# Side-chain changes in a minibinder directed at an EthD domain-containing protein

The target is an EthD domain-containing protein from Actinomycetota, and the sequence used here may represent a single domain of it. The binding site consists mainly of helical surface, together with neighboring strand and loop residues.

Target sequence: MVRAIVLYEQEPDAARYEQHVELCRKVPGGTFRHGKIFGAPMGEPPYRHYAEWEWPDMDAFKAAARSEEFMATGKDAMEMGGKLSVMFADVA

The binder is a 67-residue miniprotein that lays two helices against this site.

Starting binder sequence: SKKKKKILEKLLDIAFKIFKNEIDDILDANENGDDGDESDEEELRKIAKAFQKAYDFGREAREKFEQ

A model of the two together, with the target as the first chain:
């Protein structure tokens, strides 16, 4: 299972982010989930917002990576701005 | 300034096109077998680096225009 993980260092503007989410939900073959990071056991959490896609396998991810829908999310993230980190995981 | 914003949008478009071409190159090379027996994990690592490089470029460009 392949997972793309996105961590935001700040809360994105709510109205702007909803536009971004609509694009993220169109990405084929996977499940998009997002949510506010509401806390940490000590101090402030280093990230404030969480997002992910989950694909069943590498072939599904590769098909998504070539899609116009996924490319649109990347472009929109650049236009939206802010500090975010993107990671990919092979999940057992 | 409107002129600065247009320049930034063009830089982000260029970054996006470079990123898209890099992803296509990675996927095309693996399909043709030109890179040999590359593992799925190694291919995923290359894709992740391409994503991070493109985003870092866009973020840095935006920071310079906002200063």
């Amino acid at each position: 299972m392949v997972r793309a993980i996105v961590l935001y260092e700040q809360e994105p503007d709510a109205a702007r982010y909803e536009q971004h989410v609509e694009l993220c939900r169109k990405v084929p073959g996977g499940t998009f989930r997002h949510g506010k990071i509401f806390g940490a056991p000590m101090g402030e959490p280093p990230y404030r917002h969480y997002a992910e896609w989950e694909w069943p396998d590498m072939d599904a991810f590769k098909a998504a990576a070539r899609s116009e829908e996924f490319m649109a999310t990347g472009k929109d993230a650049m236009e939206m701005g802010g500090k975010l980190s993107v990671m990919f995981a092979d999940v057992a | 300034s409107k002129k600065k914003k247009k320049i930034l949008e063009k830089l982000l478009d260029i970054a996006f096109k470079i990123f898209k071409n890099e992803i296509d190159d990675i996927l095309d090379a693996n399909e043709n077998g030109d890179d040999g027996d590359e593992s799925d994990e190694e291919e995923l690592r290359k894709i992740a680096k391409a994503f991070q490089k493109a985003y870092d470029f866009g973020r840095e460009a935006r920071e310079k225009f906002e200063q």

All structures described here are predictions, and every change in binding is calculated from them rather than measured. Each mutant is built on and compared with the baseline, meaning the best design up to that point, and its mutations are carried forward only if it becomes the new baseline.

## The strand surface and the charged margins

A48V alters an alanine on binder helix 2 that rests against Phe88, a strand residue of the target. The mutation is predicted to boost binding greatly, and the mutant becomes the baseline. Val48 itself only grazes Phe88, but the binder shifts its pose: its Glu9 meets target Glu79 and its Phe16 reaches target Gly74, while its Asp40 and Ile47 leave target Met58 and Phe61, respectively. The benefit may therefore come from reseating the binder, since the valine's own contact does not explain it.

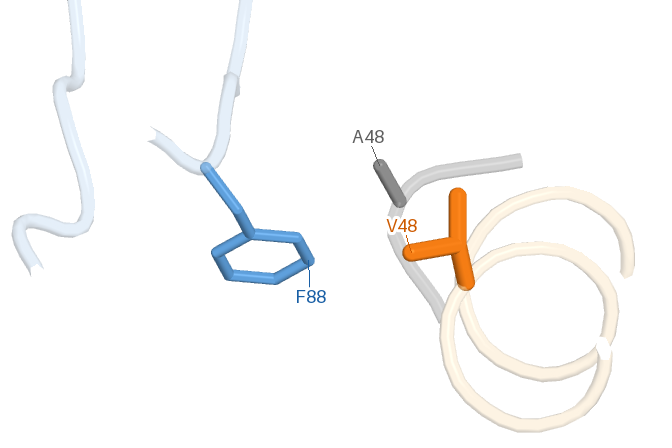
A48V is shown beside target Phe88, with the old side chain in gray, the new one in orange and the target in blue. Throughout, dashed lines are the polar contacts of just the one model drawn; the text follows the consensus of the predictions, so the two can differ.

On helix 1, E31R reverses the charge of a glutamate that forms a salt bridge with target Arg66. Predicted binding is essentially unchanged, and the baseline stands. The new arginine lies close to the like charge of Arg66, so the absence of a penalty suggests that the original pair contributes little, as is common for salt bridges exposed to water.

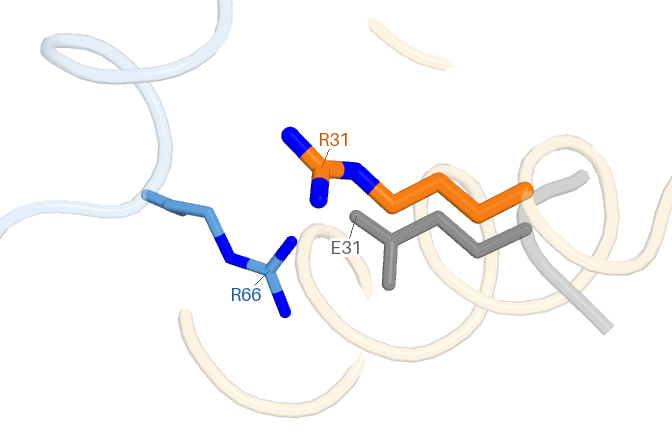
E31R is shown with target Arg66.

G58M and R62H together modify helix 2, where Gly58 lies at the edge of contact with target Met78, and Arg62 hydrogen-bonds to the backbone of target Glu79 and leans on target Gly81. The calculation strongly disfavors this mutant. The new methionine meets Met78 and the histidine bonds to that residue's backbone, but helix 1 loses contacts, including the hydrogen bond from binder Lys20 to the backbone of target Arg66. A bulky residue at position 58 may pry the binder out of place, or histidine may lack the reach and charge of arginine; the two effects cannot be separated.

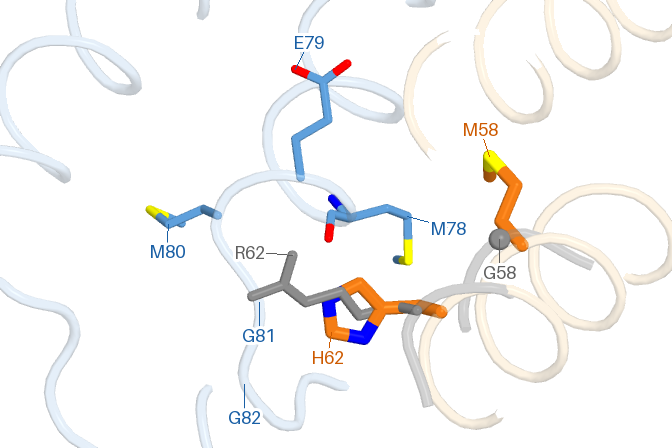
R62H and G58M are shown with target Met78, Glu79, Met80, Gly81 and Gly82.

E9S and L27I lie far apart on helix 1. Binder Glu9 presses against the similarly charged target Glu79, while binder Leu27 lies against target Lys62 and Arg66. The pair is predicted to strengthen binding, and both mutations enter the baseline. Ser9 hydrogen-bonds to target Lys75 and Glu79, Ile27 keeps the partners of the leucine, and binder Lys20 gains packing against target Arg66 and Ser67. Exchanging charge repulsion for hydrogen bonds is a plausible explanation, although the isoleucine may also contribute.

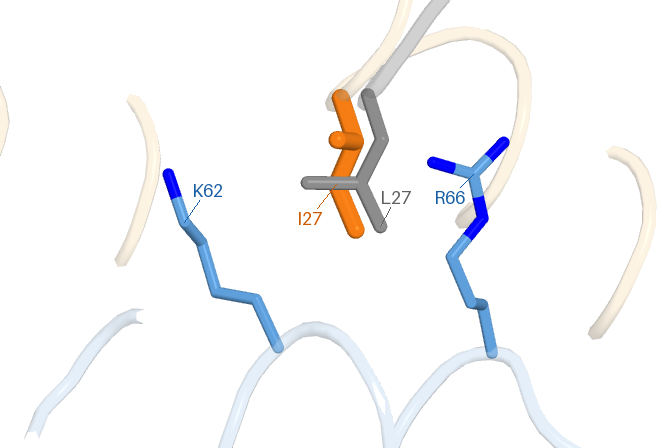
L27I is shown with target Lys62 and Arg66.

D24Y and D28Q remove two helix 1 aspartates, each salt-bridged to target Arg66. This mutant is predicted to diminish binding and is set aside. Tyr24 still lies against the arginine and Gln28 scarcely reaches it, but neither offers a negative charge, and binder Lys20 loses its hydrogen bond to the Arg66 backbone. The arginine appears to need an acidic partner in at least one of these two positions.

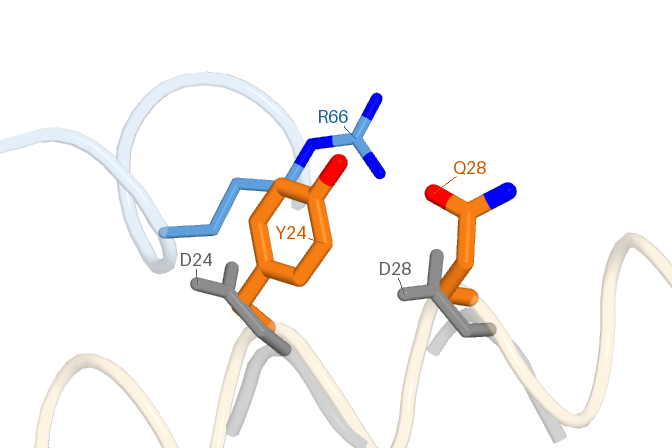
D24Y and D28Q are shown with target Arg66.

I18K places a charge at a helix 1 position that has no persistent contact with the target. The mutation is predicted to be tolerated, without a gain that would change the baseline. Lys18 likewise stays clear of the target, which probably explains why so different a side chain matters so little.

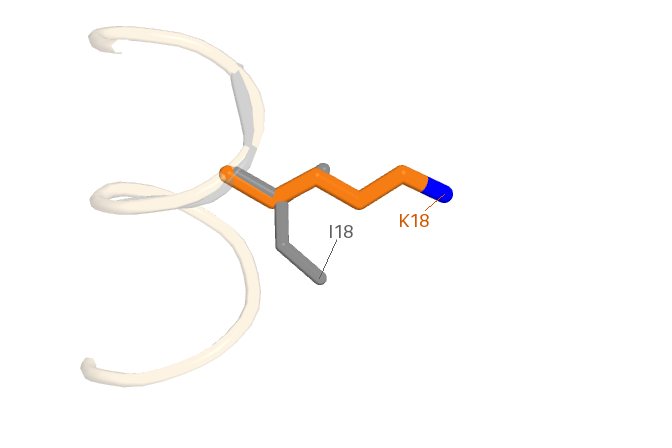
I18K is shown, with no target residue near enough to be drawn.

## The Met58 patch and the Met71 to Met78 helix of the target

D40E and L44V affect the early part of helix 2, where Asp40 has no stable partner on the target and Leu44 sits against target Met58 and Phe61. The calculation rates this mutant level with the baseline, so neither mutation is kept. The longer Glu40 reaches Met58 and forms a salt bridge with target Lys62, but also approaches the negative charge of target Asp59. Val44 retains Met58 and loses Phe61. These gains and losses may cancel, or each may simply be small.

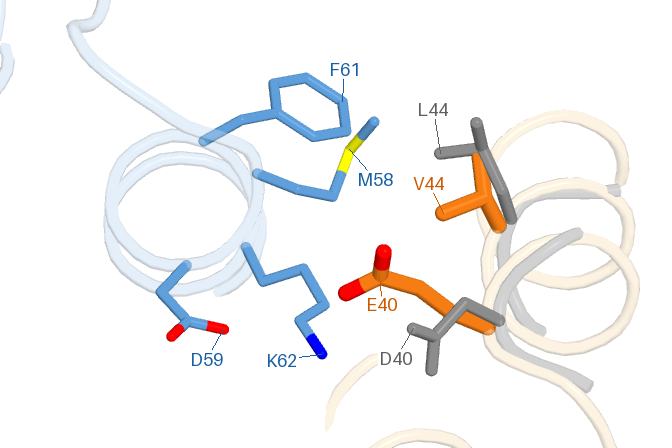
D40E and L44V are shown with target Met58, Asp59, Phe61 and Lys62.

L44P replaces the same leucine, which contacts target Met58 and Phe61, with proline. Binding is predicted to weaken, and the leucine stays. Pro44 touches only Met58, just as valine does, so the lost Phe61 contact is unlikely to be the whole cause. Proline lacks the amide hydrogen needed for helical hydrogen bonding and may distort helix 2.

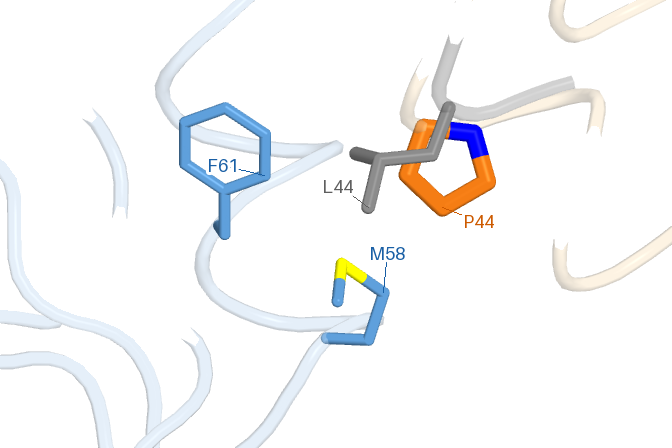
L44P is shown with target Met58 and Phe61.

D13S and F19A shorten two side chains on helix 1. Asp13 forms a salt bridge with target Lys75, whereas Phe19 makes no lasting target contact in the current baseline. The combination is predicted to be advantageous and becomes the new baseline. Ser13 holds Lys75 through a hydrogen bond, and Ala19 lightly brushes target Met71. The contacts do not readily explain the gain, and neither mutation can be credited alone, though a neutral polar partner appears sufficient for Lys75.

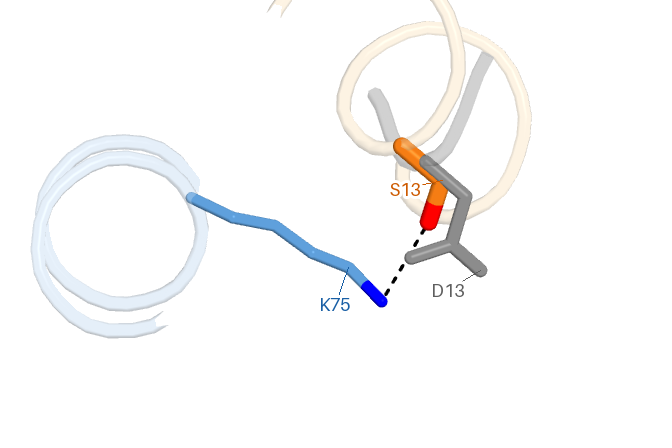
D13S is shown with target Lys75.

F16R and Y55W change one aromatic residue on each binder helix. Phe16 lies across target Met71, Gly74, Lys75 and Met78, and Tyr55 covers target Gly74, Met78 and Val86. The mutant is predicted to be severely damaging and is discarded. Arg16 forms a salt bridge and a backbone hydrogen bond with target Glu68, giving up Gly74 and Met78, while Trp55 contacts Met78 and target Leu84. Neither now covers Gly74. A glycine leaves a shallow hollow on a helix that a flat ring can fill, and losing that fit may outweigh the new polar contacts, although either mutation could be responsible.

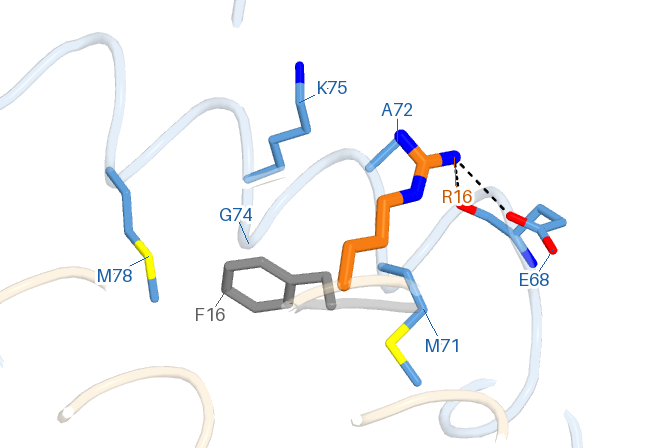
F16R is shown with target Glu68, Met71, Ala72, Gly74, Lys75 and Met78.

I23K and L44R introduce positive charges where binder Ile23 touches target Arg66 and binder Leu44 touches target Met58 and Phe61. Together they are predicted to weaken binding sharply, and neither is retained. Lys23 hydrogen-bonds to the backbone of target Ala65, and Arg44 trades Phe61 for a salt bridge with target Asp90; binder Phe51 also loses target Met71. The new polar contacts probably fail to repay the cost of stripping water from a charged group at one or both positions.

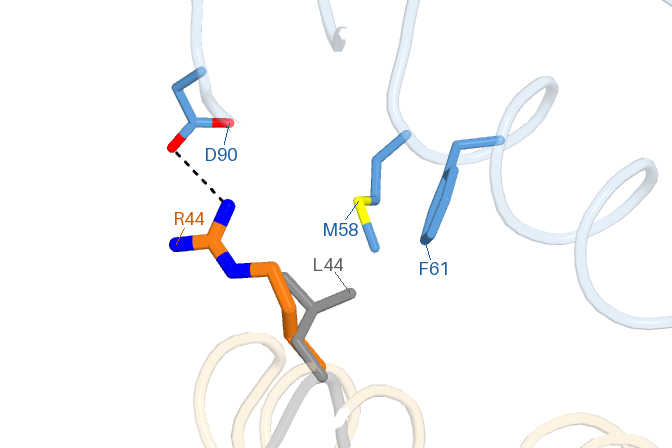
L44R is shown with target Met58, Phe61 and Asp90.

L44V is next combined with E60R, pairing the leucine that meets target Met58 and Phe61 with a helix 2 glutamate that does not engage the target. The mutations are predicted to be tolerated but bring no advantage, leaving the baseline in place. Val44 again keeps only Met58, Arg60 finds no partner, and binder Glu43 gains packing against target Lys62. A smaller hydrophobic residue thus seems adequate at position 44.

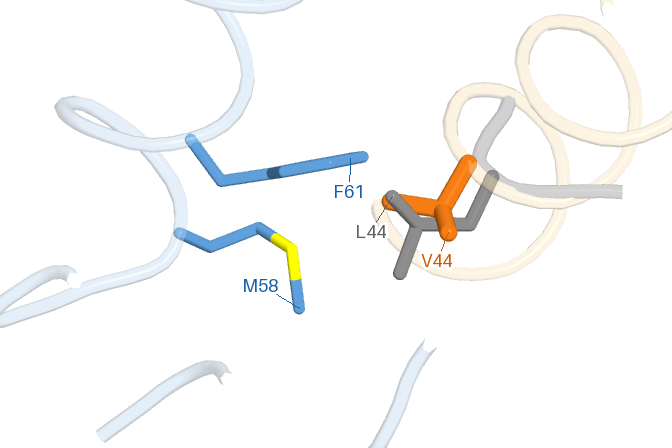
L44V is shown with target Met58 and Phe61.

## The surface around target Met71

K20I replaces a helix 1 lysine that hydrogen-bonds to the backbone of target Arg66 and lies along that residue and target Glu68 and Met71. The calculation disfavors the mutation, and it is dropped. Ile20 preserves the contacts with Glu68 and Met71 but loses Arg66 altogether, and added packing elsewhere on helix 1 does not compensate. Lysine probably suits this position because its hydrocarbon stem can pack while its amino group reaches a backbone carbonyl.

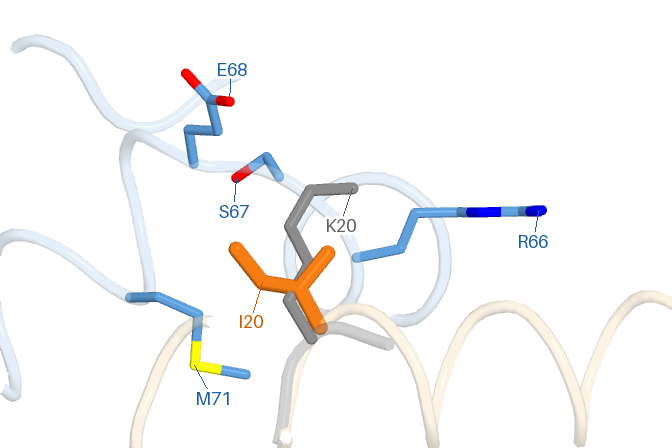
K20I is shown with target Arg66, Ser67, Glu68 and Met71.

F51K changes a helix 2 phenylalanine nestled among target Ala65, Phe70, Met71 and Phe88. It is predicted to diminish binding, so Phe51 remains. Lys51 still reaches the two target phenylalanines but no longer meets Ala65 or Met71. A narrow, charged side chain is presumably a poor substitute for a broad ring in this nonpolar pocket.

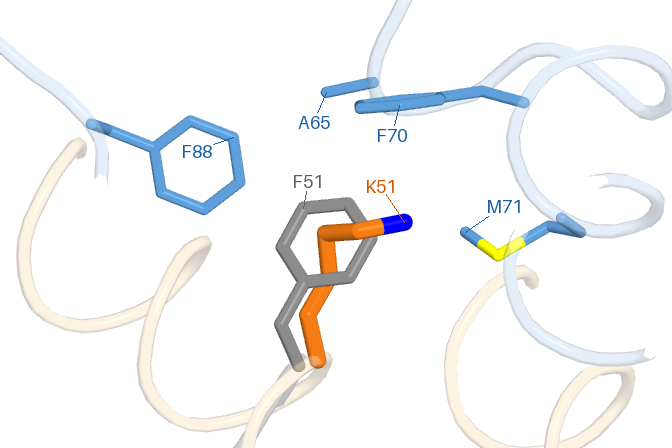
F51K is shown with target Ala65, Phe70, Met71 and Phe88.

F51Y adds a hydroxyl to the ring in that pocket, and the accompanying Y55V shrinks the residue that spans target Gly74, Met78 and Val86. This pair is predicted to be damaging and is not adopted. Tyr51 keeps target Phe70, Met71 and Phe88 but loses Ala65, while Val55 reaches only Met78. Reduced coverage at position 55 is a likely cause, though the polar hydroxyl at position 51 may carry its own cost.

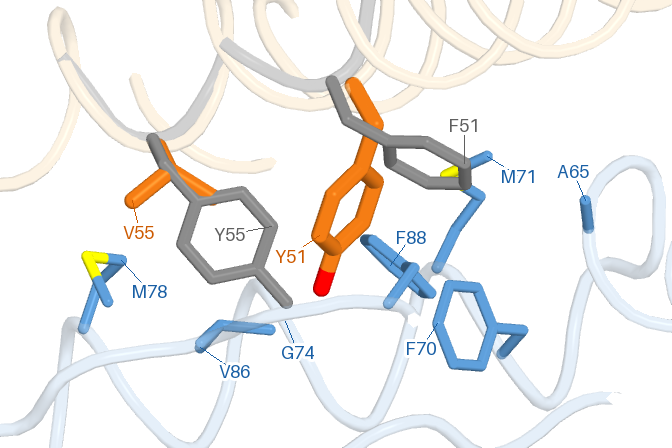
F51Y and Y55V are shown with target Ala65, Phe70, Met71, Gly74, Met78, Val86 and Phe88.

## The periphery and the edge near target Met78

E41A removes a helix 2 carboxylate that has no regular contact with the target. Predicted binding stays about the same, as does the baseline. Ala41 makes no contact either, consistent with a position outside the interface.

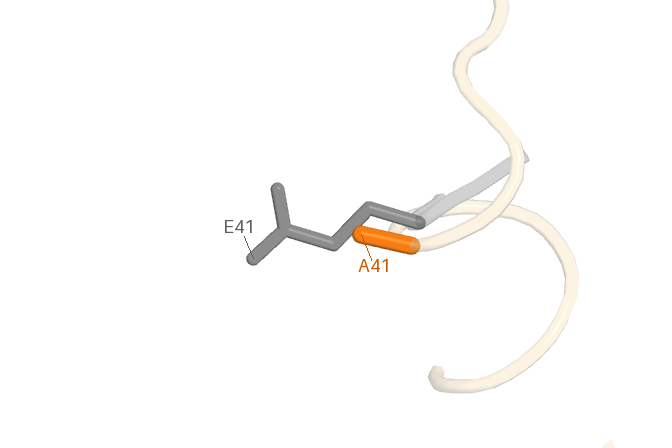
E41A is shown, with no target residue close enough to appear.

K46R and G58A are conservative changes on helix 2, where Lys46 has no settled target contact and Gly58 only skims target Met78. The calculation is indifferent to the pair, which is not carried forward. Arg46 remains unengaged, while Ala58 settles against Met78. Binder Phe16 loses its own contact with Met78, and the hydrogen bond from binder Arg62 moves from the backbone of target Glu79 to that of Met78. The added methyl group seems to redistribute contacts without improving the overall fit.

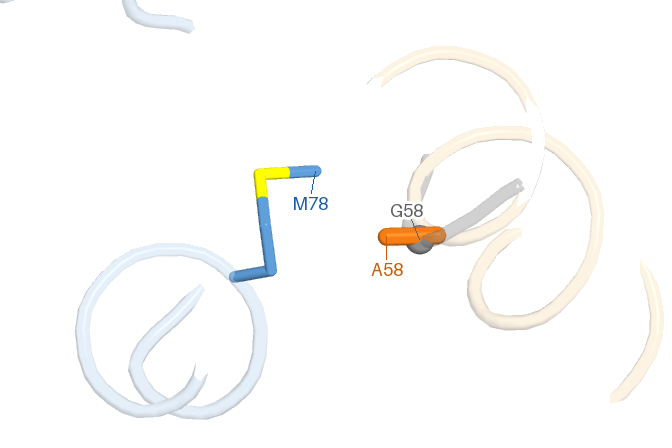
G58A is shown with target Met78.

E31A truncates a helix 1 glutamate that, in this baseline, makes only glancing contact with target Arg66. The mutation is predicted to be neutral and is not kept. Ala31 has no consistent target contact, and together with the earlier arginine substitution this suggests that the charge at position 31 is of little consequence.

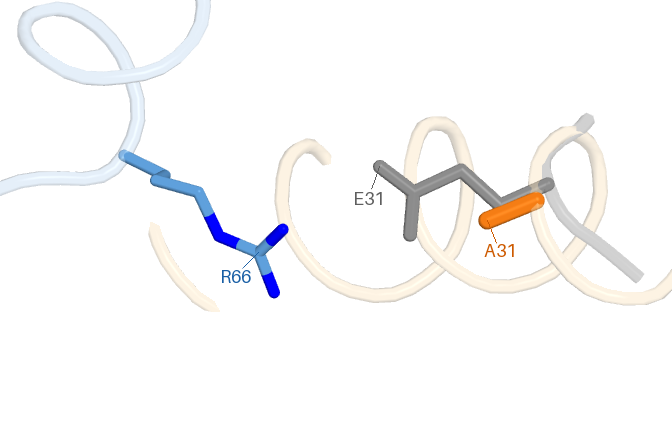
E31A is shown with target Arg66.

A29S and G58A combine a change at a helix 1 alanine that does not engage the target with one at the glycine bordering target Met78. Both are predicted to be tolerated, with no clear gain over the baseline, which is retained. Ser29 stays out of the interface, and Ala58 again meets Met78 as binder Phe16 loses it. Binder Arg62 now bonds to the backbone of target Gly82 instead of Glu79, suggesting that it can use several neighboring carbonyls about equally well.

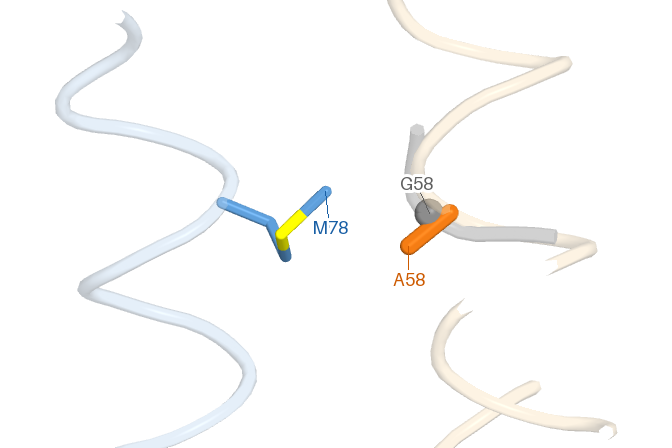
G58A is shown next to target Met78.

## The interface as a whole

The best design overall is the baseline reached with D13S and F19A, which also carries A48V, E9S and L27I. It is predicted to bind far better than the starting design, and its modelled interface is a confident prediction.

Final binder sequence: SKKKKKILSKLLSIAFKIAKNEIDDIIDANENGDDGDESDEEELRKIVKAFQKAYDFGREAREKFEQ

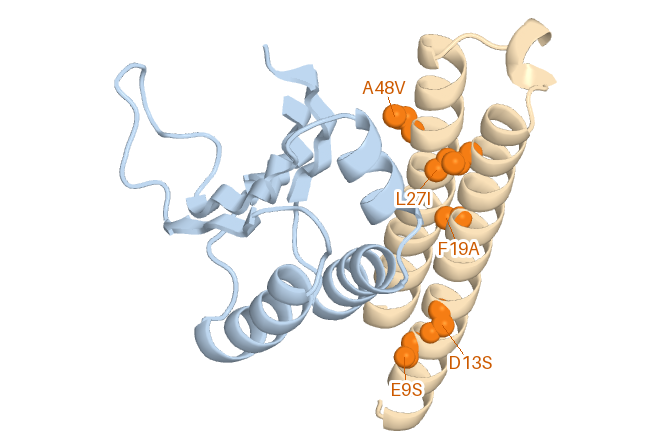
The whole final complex is shown with the target in pale blue, the binder in pale orange and the side chains that differ from the start as orange spheres.

The predictions favor a binder with an aromatic center: Phe16 and Tyr55 over target Gly74 and Met78, and Phe51 in the pocket formed by target Ala65, Phe70, Met71 and Phe88. Around this center they favor aliphatic residues at binder positions 23, 27 and 44, with leucine or valine acceptable at 44. Valine in place of alanine at position 48 gives the one predicted gain attributable to a single mutation, apparently through a change of pose.

Among the polar contacts, the calculation prefers binder Lys20 and Arg62 reaching the target backbone, and acidic character at positions 24 and 28 beside target Arg66. Serines at positions 9 and 13 suit the region of target Lys75 and Glu79, although each is tested only alongside another mutation. Binder positions 18, 29, 31, 41, 46 and 60 appear permissive, and position 58 accepts glycine or alanine. The predictions argue against proline at position 44, charged residues in the hydrophobic contact positions and loss of the Lys20 hydrogen bond, and, on the evidence of paired mutations, against a small side chain at 55 or a bulky one at 58 combined with histidine at 62.